A methionine near the C-terminus marks the binding site on the target, an RNase E/G thioredoxin-like domain-containing protein from a marine sediment metagenome. It lies on a helix of mixed hydrophobic and charged residues, beside a short strand. All structures and outcomes described here were computed, and none rests on a binding measurement.

Target sequence: MLRTSCSYCSGTGRVLSAETVSNMVLRKLEELCNTSRAEAVLLGVHPKVEENLSGAKMLLVKQLEKKGRKTIYIKSSKNIHIERIDVVAVGRLKEIKKIKQMFK

Starting minibinder sequence: QSFRSAVRRAERVFRRAMRETGASARDRRRLARAIRRTQRRGRASERDFDTLMSLASKLIKANPDLHDEIMRAMIGLVNAQNQ

Co-folded model of the target and the binder:
Amino acid sequence: MLRTSCSYCSGTGRVLSAETVSNMVLRKLEELCNTSRAEAVLLGVHPKVEENLSGAKMLLVKQLEKKGRKTIYIKSSKNIHIERIDVVAVGRLKEIKKIKQMFK
Amino acid sequence: QSFRSAVRRAERVFRRAMRETGASARDRRRLARAIRRTQRRGRASERDFDTLMSLASKLIKANPDLHDEIMRAMIGLVNAQNQ
């Protein structure tokens, strides 16, 4: 697509915005809460995506934690492409806490 | 794919990292015992998991370039036991 014909492509035509990816994170979390029996999950995202999630959207994350009876950790790394949503680990709370502590 | 293969993969990664960083004989024995118990039990006990993470931390401190490989091995182990 040409840049002039795609008004929502802010010069990165192939790259979703951090806000769009953060909304995809919320949908992914809902799916995990509905399908996984694990006590905890660690997601990895790009720092700009984490920044988008850290505001009002964290209320939605907290609601999903309650609904799914699950602890949700979200960490960022600049090594993760902005469009990627990594389900880094699922497991027991103590295991996921330890992994999170060492996550870069 | 299987838990046993994930544990063997983690063992190989840790052993190689220990050779590269000159890990102590004590730490090599700690690894071997934790791996043996984990394979036999079919999952890592809390204590054996803590031992593996402690060893991972020491190896990464000795050579930070090992971080991603070691963490992938530990994550693979955790995910395999929580299938």

The 83-residue binder met the site through helices 3 and 4 and the loop before helix 3. Each trial mutated the running best, initially the starting design, and was compared with it.

## Trial 1: A44V, F49Y, Q81A

Together, A44V, F49Y and Q81A were predicted to destabilize the complex severely. In the binder, loop residue Ala44 had made a backbone hydrogen bond to target Arg92, Phe49 had rested against target Glu95 and Lys98, and Gln81 had hydrogen-bonded to Glu95. The mutant could not be placed reliably on the target, so the cause remained unresolved.

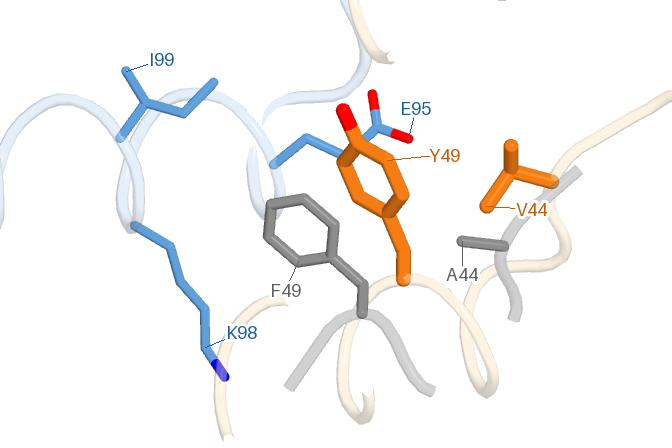
F49Y and A44V with target Glu95, Lys98 and Ile99; close-ups show old side chains in gray, new ones in orange and target residues in blue. Dashes in these pictures mark polar contacts in a single prediction; the text goes by what most predictions agree on, which may be fewer bonds.

## Trial 2: E46K, Q81L

The design carrying E46K and Q81L was expected to be a far weaker binder. No dependable arrangement of the complex emerged. Binder Glu46 on helix 3 had formed a salt bridge with target Lys94, so reversing its charge may have introduced repulsion, although Leu81 also lacked the amide that had bonded to target Glu95.

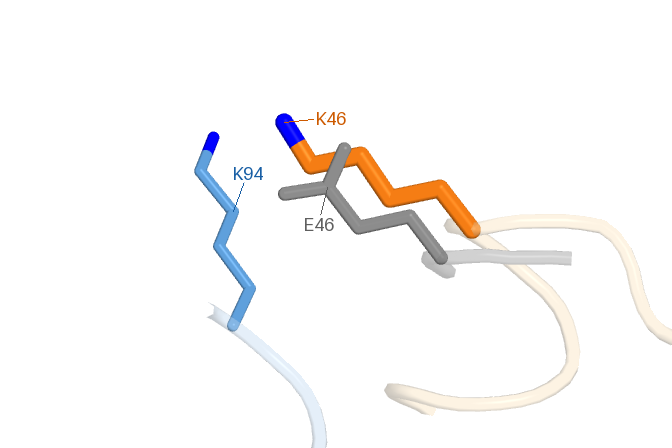
E46K with target Lys94.

## Trial 3: N82H

N82H was predicted to leave the stability of the complex about unchanged and was not kept. At the end of binder helix 4, histidine preserved the asparagine's contact with target Gly91 and hydrogen bond to Glu95. It also reached target Val90, without evident benefit.

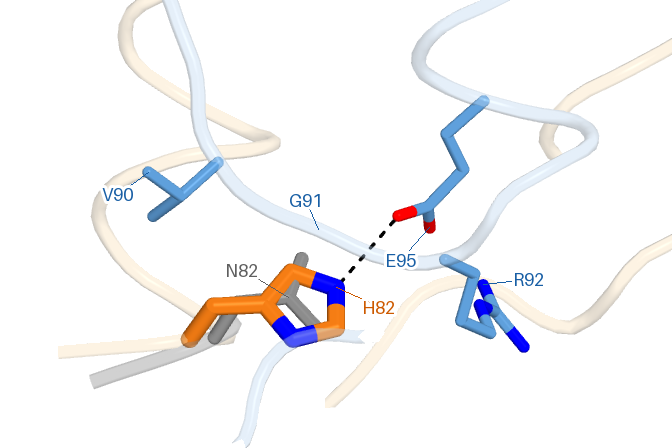
N82H with target Val90, Gly91, Arg92 and Glu95.

## Trial 4: N79F, N82S

A large destabilization was predicted for N79F with N82S. Binder Asn79 had hydrogen-bonded to the target strand's backbone at Val88 and Val90, which a phenyl ring cannot do. Serine may also have been too short to replace Asn82 against target Glu95. Without a trustworthy bound structure, both explanations remained inferences.

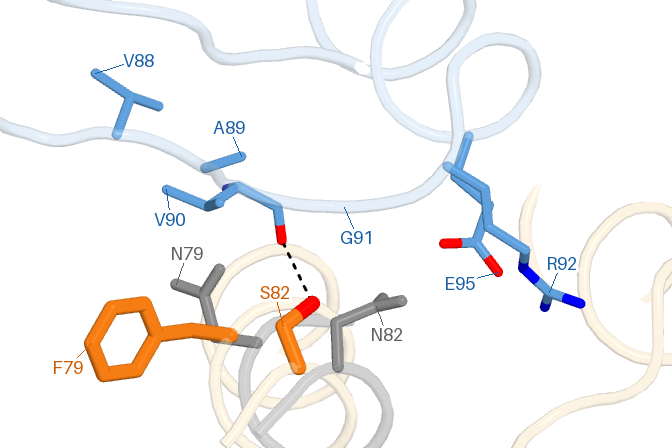
N82S and N79F with target Val88 through Arg92 and Glu95.

## Trial 5: Q81N

With Q81N, the design was expected to be neither a stronger nor a weaker binder, and the running best stood. The shorter amide on helix 4 still hydrogen-bonded to target Glu95, suggesting some latitude in side-chain length.

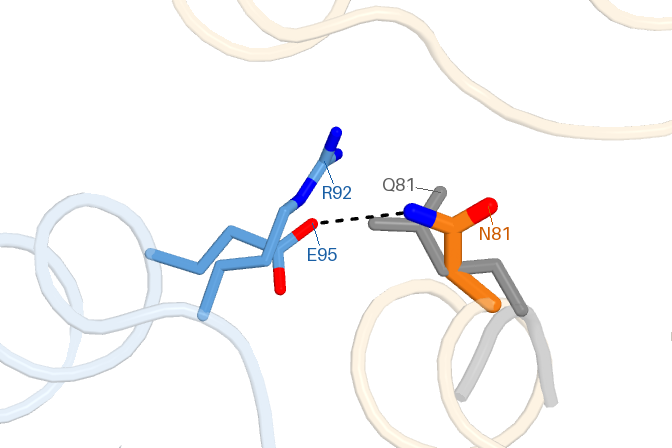
Q81N with target Arg92 and Glu95.

## Trial 6: I75L, N82I

Pairing I75L with N82I was predicted to destabilize the complex greatly, leaving the binder's placement uncertain. Binder Ile75 had nestled against target Val88 and Ile99, where leucine's different branching may have fitted poorly. Isoleucine at binder position 82 could not hydrogen-bond through its side chain to target Glu95. The two effects were not separated.

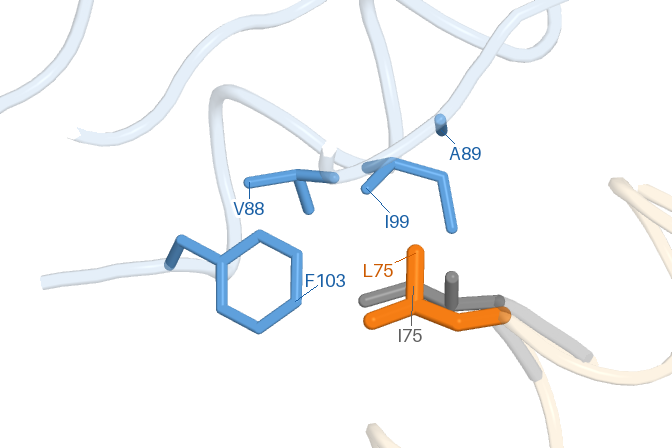
I75L with target Val88, Ala89, Ile99 and Phe103.

## Trial 7: Q39R, H67F, Q81N

Q39R, H67F and Q81N were expected to yield a much weaker binder. Binder Gln39 on helix 2 had made no lasting target contact, whereas His67 on helix 4 had hydrogen-bonded to the backbone of target Met102 and touched Lys104. Q81N alone had been neutral, which pointed to the other mutations or the combination, but no reliable complex was available to distinguish them.

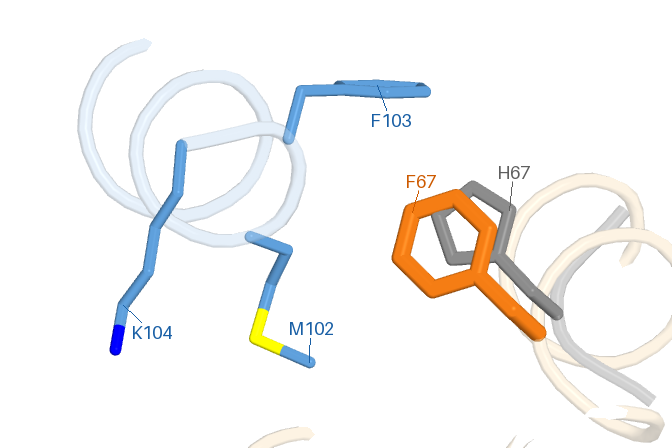
H67F with target Met102, Phe103 and Lys104.

## Trial 8: M71I, V78M, Q81D

The helix 4 mutations M71I, V78M and Q81D were predicted to be strongly destabilizing. Binder Met71 had covered target Ile99 and Met102, and Val78 had lain against target Glu95 and Ile99. The new contacts could not be established. Reshaping this hydrophobic surface may have been costly, as may placing an aspartate near the acidic Glu95.

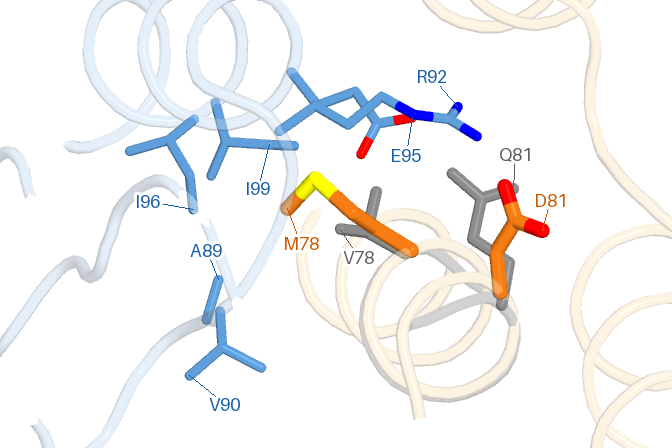
V78M and Q81D with target residues including Glu95, Ile96 and Ile99.

## Trial 9: V78I, N79W

A weaker binder was expected from V78I and N79W. Binder Ile78 kept contact with target Ile99 but lost Glu95. Trp79 lay across target Val87, Ala89 and Val90 without the asparagine's backbone hydrogen bonds. The new packing, including binder Met53 against target Ile99, apparently did not repay these losses.

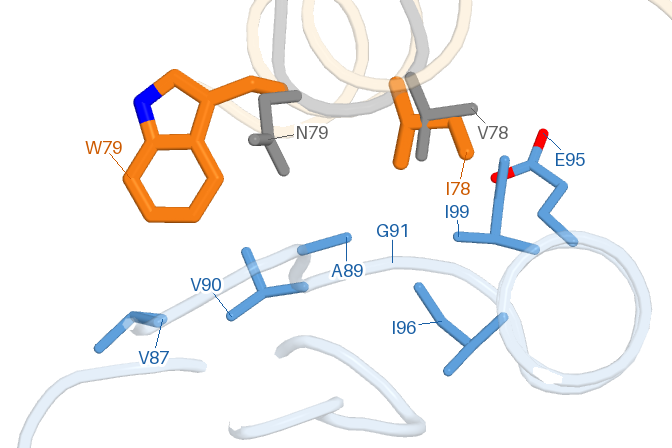
N79W and V78I with target residues including Val87, Ala89, Val90 and Ile99.

## Trial 10: D50S, M71I

D50S with M71I was predicted to destabilize the complex. Binder position 50 on helix 3 only grazed target Lys98 with either side chain, though serine removed a complementary charge. Ile71 retained target Met102 but lost Ile99, plausibly because it lacked methionine's reach. The starting design remained the running best.

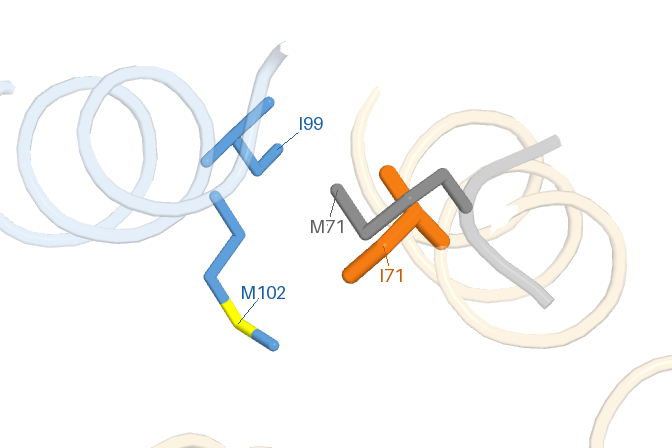
M71I with target Ile99 and Met102.

## Trial 11: G42R, E46D, H67F

Together, G42R, E46D and H67F were predicted to stabilize the complex, and all were carried forward. Binder Phe67 exchanged the histidine's hydrogen bond for packing against target Met102 and Phe103, and binder Ile75 also gained Phe103. Asp46 formed its salt bridge with target Arg92 instead of Lys94, while loop position 42 still made no persistent contact.

Fuller coverage of the hydrophobic patch offered a plausible explanation, but no mutation was isolated. H67F had also been part of the large predicted loss in trial 7, so the accompanying mutations evidently mattered.

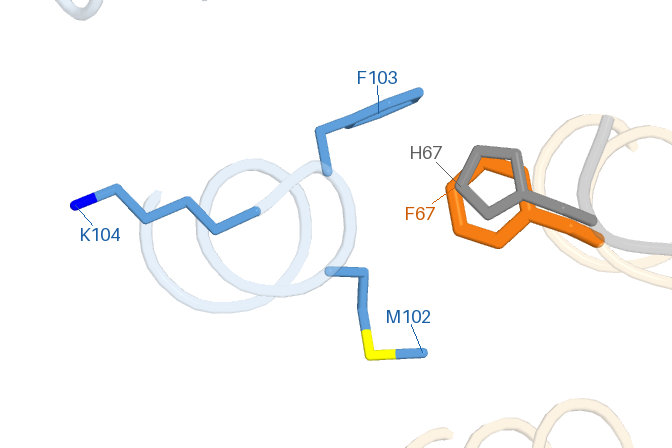
H67F with target Met102, Phe103 and Lys104.

## Trial 12: S57K, G76A

The design carrying S57K and G76A was expected to be a stronger binder and became the running best. On binder helix 3, Ser57 had only brushed target Met102, whereas lysine packed against it, presumably through its long aliphatic stem. Ala76, like the glycine, had no regular target contact but may have steadied helix 4. Either mutation could have been responsible. Binder Met71 also gained target Phe103, and Asn82 recovered the hydrogen bond to target Glu95 seen at the start.

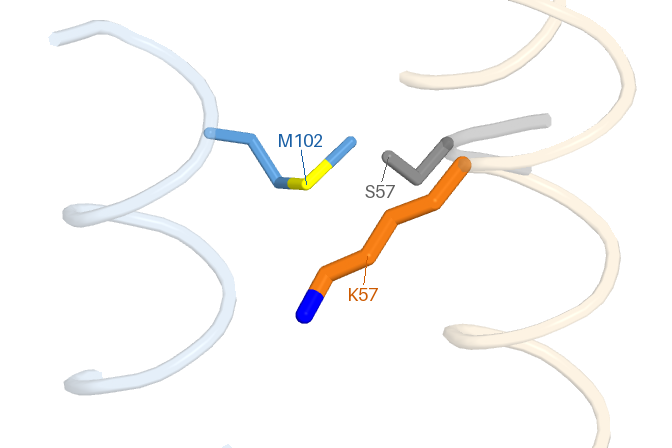
S57K with target Met102.

## Trial 13: Q81M

Q81M alone was predicted to stabilize the complex and was retained. The methionine gave up glutamine's hydrogen bond and merely skimmed target Glu95, while binder Met53 gained contact with target Ile99. That bond was therefore dispensable in this design, although the local contacts did not explain the gain.

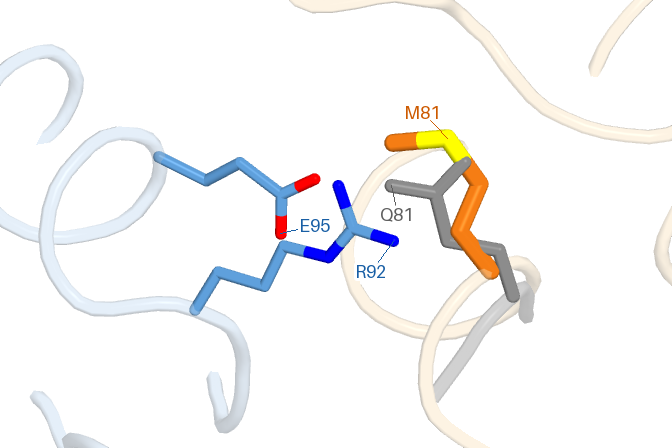
Q81M with target Arg92 and Glu95.

## Trial 14: T21V, A44L, K57E

T21V, A44L and K57E were expected to yield a weaker binder and were discarded. Binder position 21 on helix 1 stayed out of the interface. Leu44 restored a backbone hydrogen bond to target Arg92 that Ala44 had by then lost, and Glu57 kept target Met102 while forming a salt bridge with Lys98.

However, binder Asp50 lost the salt bridge it had developed with that lysine, suggesting competition between the carboxylates. Binder Met53 also left target Ile99, and Arg43 was no longer near target Arg92. No single mutation could be blamed.

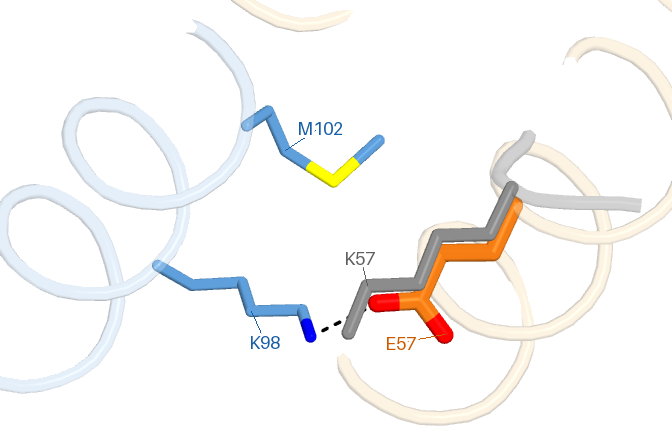
K57E with target Lys98 and Met102.

## Trial 15: R43K, D46A, F49W

Destabilization was predicted for R43K, D46A and F49W, so none was kept. Binder Arg43 had packed against target Arg92 and formed a salt bridge with Glu95, but lysine kept only the like-charge proximity to Arg92. Ala46 forfeited the salt bridge to target Arg92 and the contact with Lys94. Trp49 held target Glu95 and Ile99 but lost Lys98. The missing charge pairs may have outweighed a new contact between binder Val78 and target Ile96.

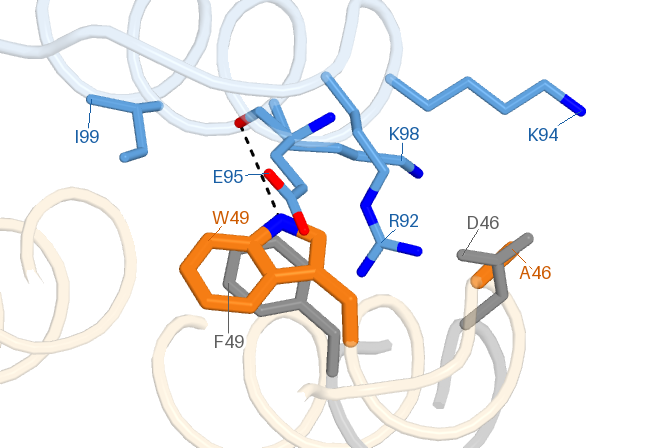
F49W and D46A with target Arg92, Lys94, Glu95, Lys98 and Ile99.

## Trial 16: M71I

M71I on its own was predicted to destabilize the complex, and binder Met71 stayed. Both side chains touched target Ile99, Met102 and Phe103, so contact partners did not explain the difference. Flexible methionine may have fitted the patch, or its own helix, better than β-branched isoleucine, consistent with trials 8 and 10.

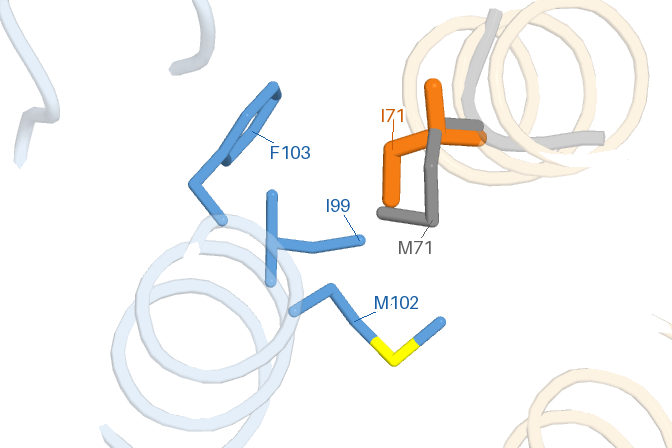
M71I with target Ile99, Met102 and Phe103.

## Trial 17: F49I, N79H

With F49I and N79H, the design was expected to be a far weaker binder and was set aside. Binder Ile49 kept target Lys98 but lost Glu95 and Ile99. His79 hydrogen-bonded to target Glu95 instead of the strand backbone.

The binder also shifted on the target. Its Asp46 switched from target Arg92 to Lys98, which lost its pairing with binder Asp50, while Met53 reached target Gln101 and Phe67 reached target Ser77. One or both original residues probably helped hold the helices in register.

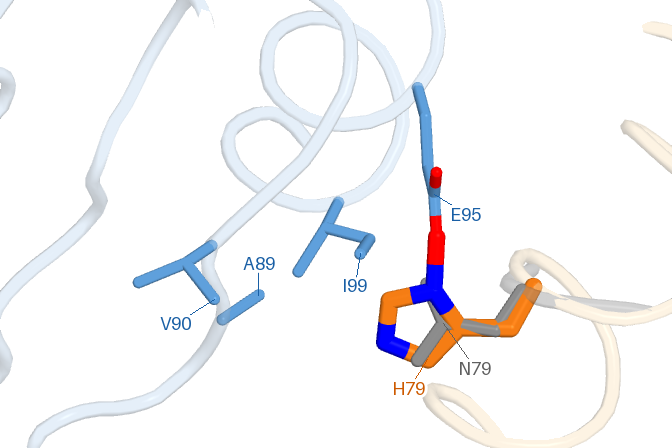
N79H with target Ala89, Val90, Glu95 and Ile99, with the old binder superimposed on the new pose.

## The best design and the target's preferences

The overall best design came from trial 13 and carried G42R, E46D, S57K, H67F, G76A and Q81M. It was expected to be a far stronger binder than the starting design, and its interface was modelled with confidence.

Final sequence: QSFRSAVRRAERVFRRAMRETGASARDRRRLARAIRRTQRRRRASDRDFDTLMSLAKKLIKANPDLFDEIMRAMIALVNAMNQ

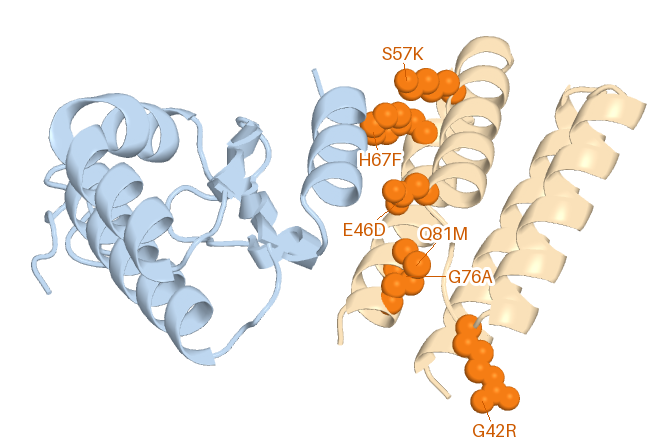
The final complex, with the target in pale blue, the binder in pale orange and side chains that differ from the start as orange spheres.

The predictions favored a hydrophobic face over target Ile99, Met102 and Phe103, built from binder Phe49, Met53, Phe67, Met71, Ile75 and Val78 and bordered by Lys57. Within it, only the preference for methionine over isoleucine at position 71 was isolated. At the target strand, they favored binder Asn79, whose amide can both donate and accept backbone hydrogen bonds. Binder position 82 accepted asparagine or histidine as a partner for target Glu95, while position 81 did better with methionine than glutamine.

Around the rim, the predictions favored complementary charges, pairing binder Arg43, Asp46 and Asp50 with target Glu95, Arg92 and Lys98, respectively. On the less direct evidence of combined mutations, they argued against removing or reversing those acidic charges, replacing Phe49, or putting a ring in place of Asn79.